# Designing a minibinder for a muconolactone isomerase domain-containing protein

The target is a muconolactone isomerase domain-containing protein from a Bacteroidota bacterium.

Target sequence: MCRPFFTNLAYMVYFQVYSKLPELTEDMISRIPEHRQKVDRLLALGRIVSYSVSFERDALWMTVYAANEMAVMDILADLPLNELLNPKITPLMFHLSPDMVTTPSWN

Starting binder: MTVREAAWKAVVKAKRMLKNSTPKNRKQTAKDFKAFQKDAVKQLKDLLRNDPNPTDAVHTLYPHVPVFLKAVDRAIRTGTPLYPQ

Here is the predicted structure of the unmutated complex.
């Protein structure tokens, strides 16, 4: 290896995203289908790993796979309903789930 | 207001200004964006300077947000996509 392998590699990290959710306006409600379509696409691409809304619909959690916090914000800012969000973004040392998308299917 | 909250607002506004940029309004939008960029970078620097937890801001957000805003400025000024196709 001609260089330390960490300094020349793109590092992808799991981030936990939390946001309180306000009440929706009629305009926001009309944009929910487009918003869900974009979320579904990001889930299929593995950029968003999970997307959860509280039963009361006052809290949102996501796990996002990205190089850094700015890349997470970039993803979130492309969502149609991004104005609902005031995200708290926390890098995770690791993320484990039954699907283990980043782990080959041996689990 | 935290560095993270300021960064989020700056990213959202930058992307909105880019989305609303057209060939017809490009010159005015570029002028408005340059002013916004200057203010946003100054605000981030000021918040970082006074941040009680500067490690998070220094390592996660501050180096990347000014670079991102510079890329949006170029995209608006030149009428080119923010990311290569």
């Amino acid at each position: 290896m001609c260089r330390p392998f960490f300094t020349n590699l793109a590092y992808m990290v799991y981030f936990q995203v939390y946001s309180k959710l306000p009440e929706l306006t009629e305009d926001m409600i009309s944009r929910i289908p487009e918003h869900r379509q974009k979320v579904d696409r990001l889930l299929a691409l593995g950029r968003i790993v999970s997307y959860s809304v509280s039963f009361e619909r006052d809290a949102l959690w996501m796990t996002v796979y990205a190089a850094n916090e700015m890349a997470v914000m970039d993803i979130l800012a492309d969502l149609p309903l991004n104005e609902l969000l005031n995200p708290k973004i926390t890098p995770l040392m690791f993320h484990l789930s039954p699907d283990m998308v980043t782990t080959p299917s041996w689990n | 207001m935290t560095v993270r909250e300021a960064a989020w607002k700056a990213v959202v506004k930058a992307k909105r200004m880019l989305k609303n940029s057209t060939p017809k309004n490009r010159k005015q939008t570029a002028k408005d964006f340059k002013a916004f960029q200057k203010d946003a970078v100054k605000q981030l620097k000021d918040l970082l300077r006074n941040d009680p937890n500067p490690t998070d801001a220094v390592h996660t957000l501050y180096p990347h947000v000014p670079v991102f805003l510079k890329a949006v400025d170029r995209a608006i000024r030149t009428g080119t996509p923010l990311y290569p196709q």

None of these binders has been made or tested, so every structure and binding effect here is a prediction.

1. What does E5I/L61M do to the starting design? Predicted affinity falls, and the mutant is set aside. In the binder's third helix, Met61 rests against target Glu69 and Met73 as leucine did, while position 5 in the first helix still only grazes target Asn86. Binder Ala7, however, loses its contact with target Met73, which may mean that the longer methionine disturbs the packing nearby.

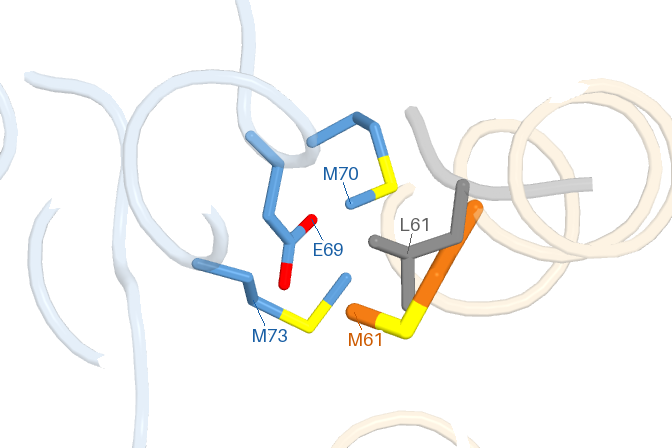
L61M beside target Glu69, Met70 and Met73, with the old side chain in gray, the new one in orange and target residues in blue. Throughout, dashed lines are the polar contacts of just the one model drawn; the text follows the consensus of the predictions, so the two can differ.

2. How does A7Y/Y83D fare? It is predicted to weaken binding, so the starting design stays. Binder Tyr7 keeps alanine's contact with target Met73. In the binder's terminal loop, Asp83 gives up the hydrogen bond and packing that tyrosine had with target Asp74, and the two negative charges may repel. Elsewhere, binder His64 leaves target Asn68, while binder Glu5 gains a hydrogen bond to target Asn86.

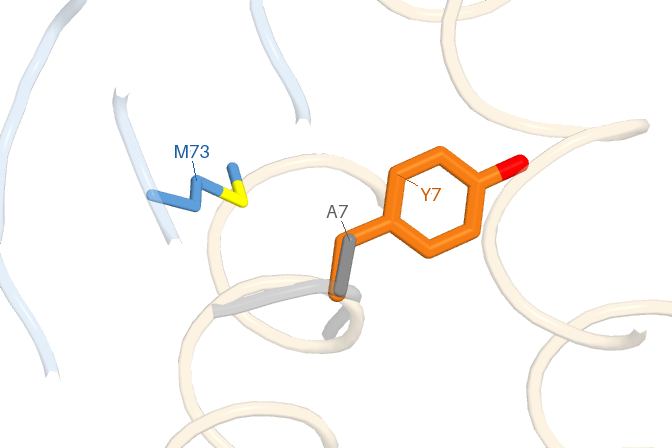
A7Y next to target Met73.

3. What comes of A35K/A75S, in the binder's second and third helices? Predicted affinity is about the same, and neither substitution is kept. Neither position has a lasting contact with the target before or after, which probably explains why the more polar side chains are tolerated. The hydrogen bond from binder Glu5 to target Asn86 appears again, with no evident benefit.

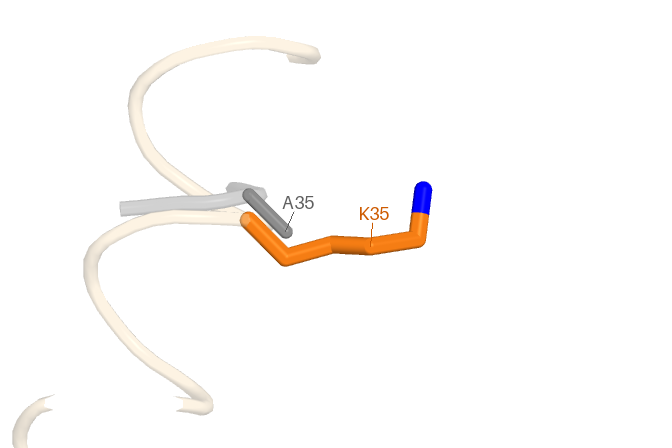
A35K, with no target residue near enough to draw.

4. What happens with R4I/A7T, both in the first helix? Predicted affinity hardly moves, so the starting design remains. Binder Ile4 loses arginine's salt bridge and packing with target Glu69 and only brushes target Met73 and Pro87, while Thr7 still leans on Met73. Binder Val65 gains contact with target Met70, and binder Lys15 slips off target Ala77. The salt bridge seems either dispensable or offset by the other changes.

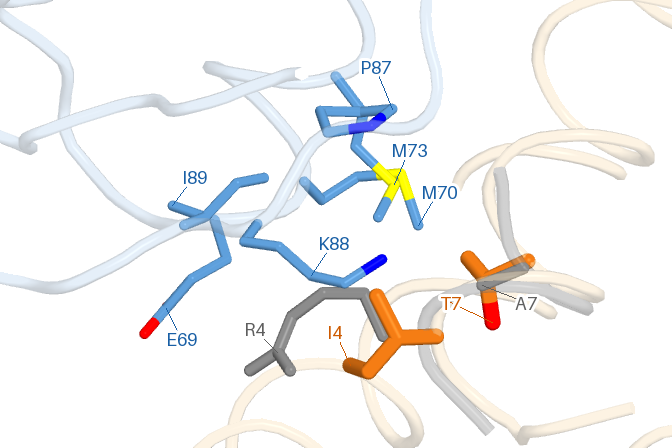
R4I and A7T among target Glu69, Met70, Met73, Pro87, Lys88 and Ile89.

5. How does R4K/D73Y compare? Predicted affinity rises, making this mutant the best design so far. Binder Lys4 keeps the positive charge, salt bridge and packing at target Glu69, and its neighbor Glu5 now pairs with target Lys88. Binder Tyr73, in the third helix, has no stable target contact, and neither did the aspartate. The added salt bridge may help, but the gain cannot be assigned to either substitution alone.

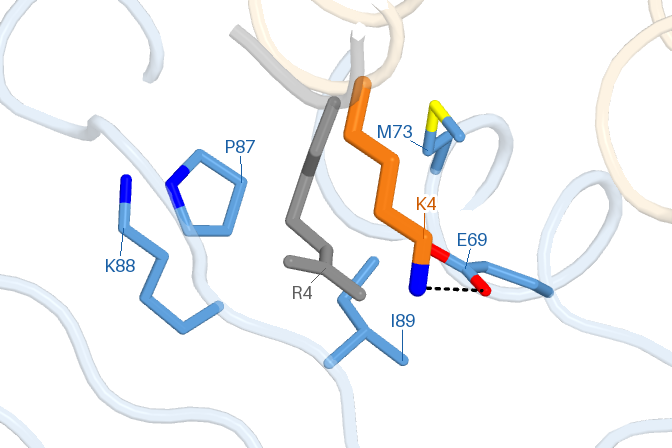
R4K with target Glu69, Met73, Pro87, Lys88 and Ile89.

6. What does K15L do in the first helix? Predicted affinity is far lower, and the mutant is dropped. Binder Lys15 forms salt bridges with target Asp74 and Asp78, donates a hydrogen bond to the Asp74 backbone and lies against Ala77. Leucine has neither the charge nor the donor that this acidic patch appears to need. The mutant cannot be placed reliably on the target, so its contacts are unknown.

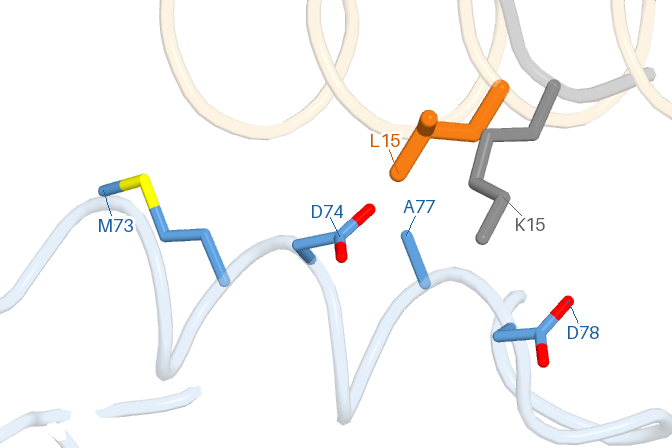
K15L near target Met73, Asp74, Ala77 and Asp78.

7. What about K15N/V65M? This pair is predicted to weaken binding greatly and is discarded. No dependable bound arrangement emerges, so there is no telling whether binder Met65 keeps valine's contact with target Met70. Binder Asn15 can form hydrogen bonds, but it is short and neutral, a poor stand-in for lysine between the target's aspartates. Given K15L, position 15 is the likelier cause.

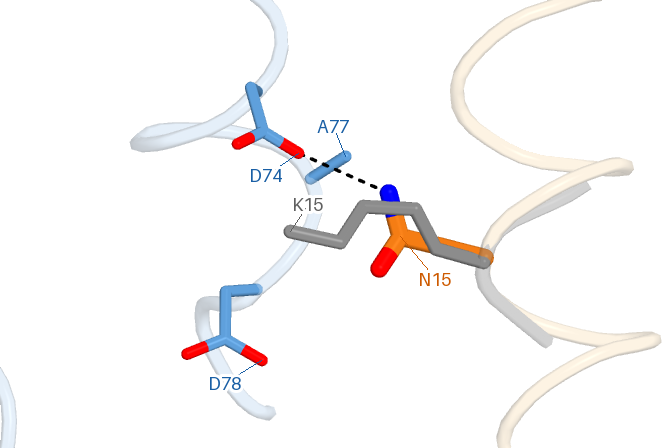
K15N with target Asp74, Ala77 and Asp78.

8. Where does E5D/F68L lead? Predicted affinity falls, leaving the best design so far unchanged. The shorter binder Asp5 loses the salt bridge to target Lys88 and merely skims Asn86, while binder Leu68, in the third helix, lacks phenylalanine's contact with target Met70. Binder Ala7 comes away from target Met73, and binder Val11 from both methionines. New contacts, including a salt bridge from binder Lys19 to target Glu34 and a hydrogen bond from binder Tyr62 to target Glu69, apparently do not compensate.

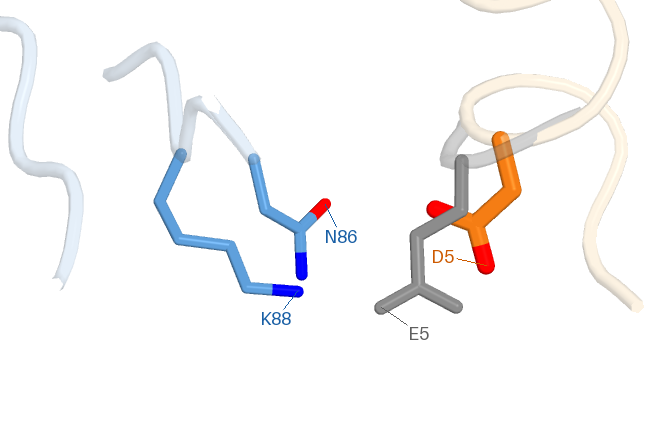
E5D beside target Asn86 and Lys88.

9. What is the effect of K4R/Y83W? Predicted affinity is lower, and neither substitution is kept. This time binder Arg4 lies against target Lys88 instead of pairing with Glu69, and binder Glu5 loses its own salt bridge to Lys88. Binder Trp83 is aromatic but lacks tyrosine's hydroxyl, and it no longer holds target Asp74. Either site could account for the decline.

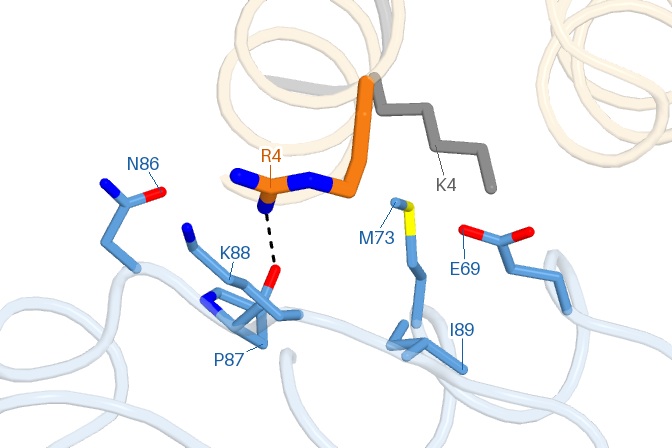
K4R among target Glu69, Met73, Asn86, Pro87, Lys88 and Ile89.

10. How does K4S/V65Y turn out? It is predicted to strengthen binding and becomes the best design so far. The small binder Ser4 replaces lysine's salt bridge to target Glu69 with a hydrogen bond. Binder Tyr65 only grazes target Met70, where valine sat snugly, and binder Phe68 gains contact with target Asp74. The helices may settle a little differently, though this mutant alone cannot show which substitution matters.

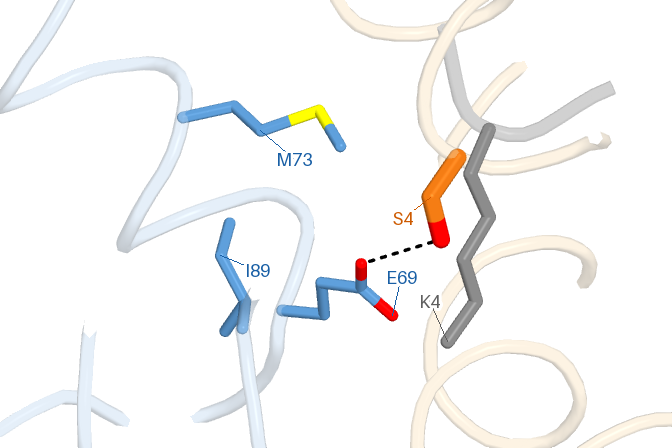
K4S with target Glu69, Met73 and Ile89.

11. What follows from A7M/Y83R? Predicted affinity falls, so the pair is left behind. Binder Met7 reaches target Met70 as well as Met73, and binder Trp8 and Tyr65 gain packing too. But binder Arg83 loses tyrosine's hold on target Asp74 despite its complementary charge. Binder Ser4 also releases target Glu69, and binder Leu61 leaves Glu69 and Met70. These losses seem to outweigh the added hydrophobic contact.

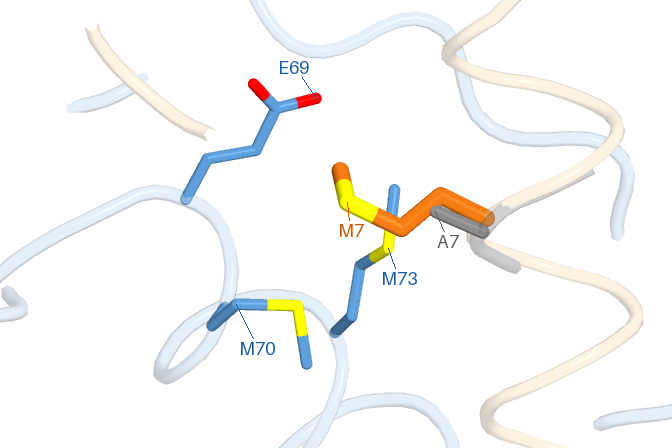
A7M beside target Glu69, Met70 and Met73.

12. How does the design respond to W8Y/K15H? Predicted affinity falls sharply, and the mutant is dropped. In the first helix, binder Tyr8 covers much the same hydrophobic surface as tryptophan, including target Met73, Leu76, Ala77 and Pro87, but its hydrogen bond moves from the backbone of target Leu85 to that of Asn82. Binder His15 hydrogen-bonds to target Asp74 but, being mostly neutral, forms no salt bridges. Lost charge fits the earlier results at position 15, although W8Y may contribute.

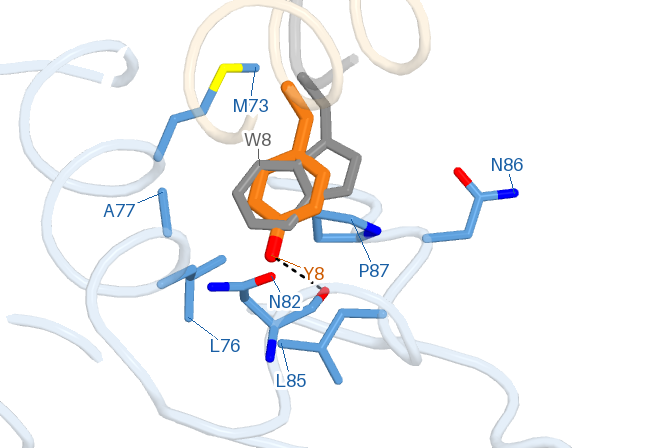
W8Y among target Met73, Leu76, Ala77, Asn82, Leu85, Asn86 and Pro87.

13. What does K15R/Y83I bring? Predicted affinity is much lower, and the best design so far stands. Binder Arg15 retains the salt bridges to target Asp74 and Asp78, whereas binder Ile83 loses tyrosine's hydrogen bond and packing with Asp74. These contacts do not fully explain so large a fall. Arginine's broad tip may fit less well than lysine's, but its effect cannot be separated from that of Y83I.

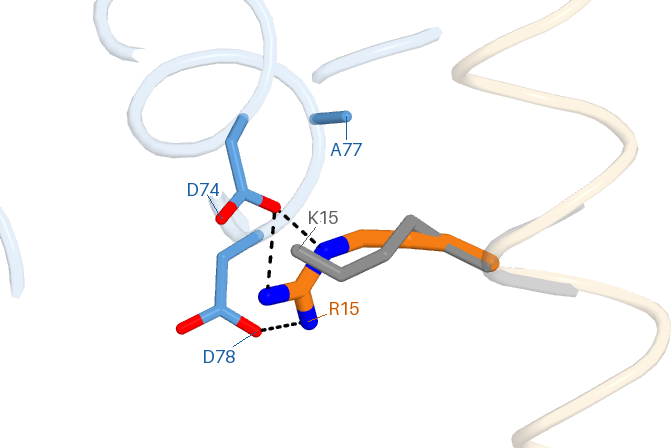
K15R with target Asp74, Ala77 and Asp78.

14. What happens with P66V, in the third helix? Predicted affinity is higher, and the substitution is carried forward. Neither residue at binder position 66 makes a lasting target contact, and packing is actually lost between binder Leu61 and target Met73 and between binder Phe68 and target Asp74. The contacts therefore do not explain the gain. Proline interrupts a helix's backbone hydrogen bonds, so valine may give a more regular helix.

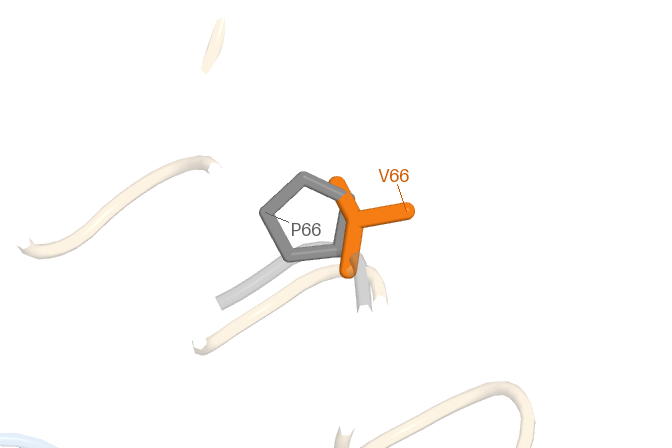
P66V, with no target residue close enough to show.

15. How does the reversal Y65V compare? Predicted affinity is essentially unchanged, and Tyr65 stays. In this design, tyrosine and valine at binder position 65 both rest on target Met70, so the ring seems to add little. This hints that K4S was the useful half of K4S/V65Y, although P66V has since changed the surroundings.

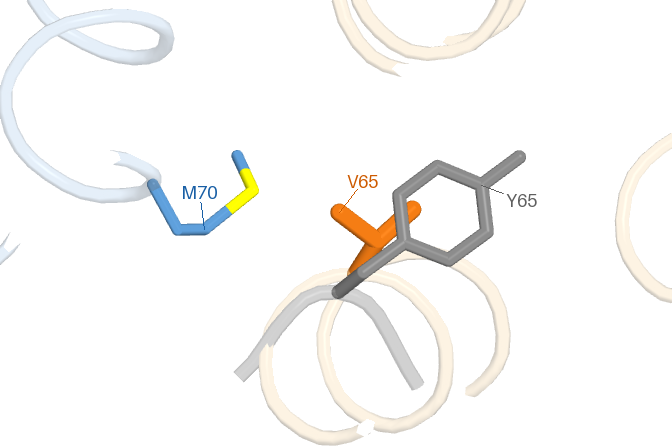
Y65V next to target Met70.

16. What comes of K15L/Y83F? It is predicted to weaken binding severely and is not kept. Binder Leu15 removes the charge facing target Asp74 and Asp78, and binder Phe83 removes the hydroxyl available to Asp74. The modelled complex is too uncertain for its contacts to be read. Because K15L alone had a similar result, this says little about phenylalanine.

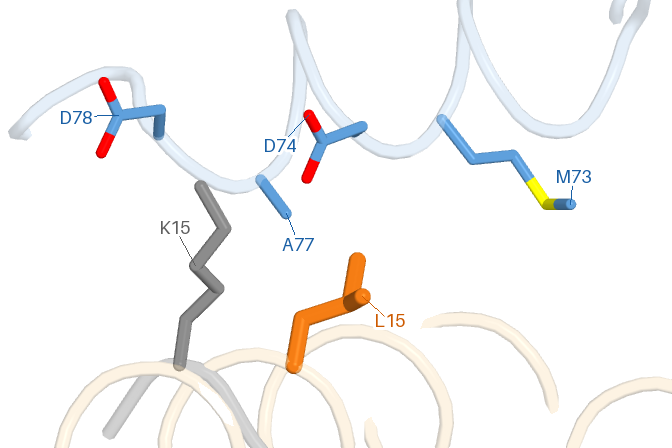
K15L beside target Met73, Asp74, Ala77 and Asp78.

17. What does P63R do in the third helix? Predicted affinity rises, and this mutant becomes the best design so far. Binder position 63 has no persistent target contact as either proline or arginine, so the contacts offer no explanation. As with P66V, removing a proline may steady the helix that presents binder Leu61, His64, Tyr65 and Phe68 to the target.

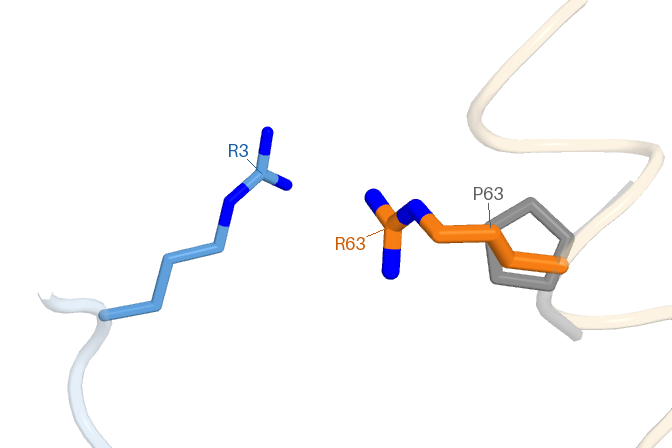
P63R with target Arg3.

The best design overall carries R4S/P63R/V65Y/P66V/D73Y, and its predicted affinity is far higher than that of the starting binder. Its interface is modelled with confidence.

Final binder: MTVSEAAWKAVVKAKRMLKNSTPKNRKQTAKDFKAFQKDAVKQLKDLLRNDPNPTDAVHTLYRHYVVFLKAVYRAIRTGTPLYPQ

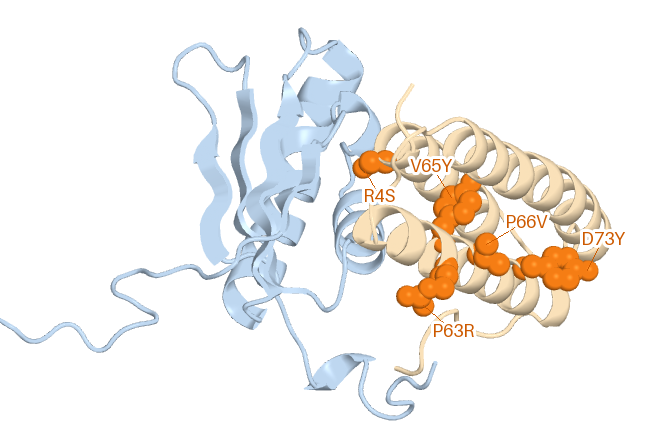
The whole final complex, with the target in pale blue, the binder in pale orange and side chains that differ from the start as orange spheres.

Against this target, the predictions favor a binder that meets the acidic pair Asp74 and Asp78 with lysine at position 15, supported by a tyrosine at 83 that hydrogen-bonds to Asp74. Every mutant lacking Lys15 has far lower predicted affinity. Every replacement of Tyr83 also accompanies a predicted loss, though none is tried alone.

They also favor keeping the neighboring hydrophobic surface covered. Binder Trp8 spans target Met73, Leu76, Ala77, Asn82, Leu85 and Pro87 and hydrogen-bonds to the Leu85 backbone. Binder Ala7, Val11, Leu61, His64, Tyr65 and Phe68 gather around target Met70 and Met73, with valine serving about as well at 65. At the polar edge, the favored design pairs a small hydrogen-bonding Ser4 with target Glu69 and a long acidic Glu5 with target Lys88.

The predictions argue against replacing binder Lys15 and against prolines at 63 and 66 in the third helix. More tentatively, since the evidence comes from paired substitutions, they discourage replacing Tyr83 or shrinking Glu5, Trp8 or Phe68.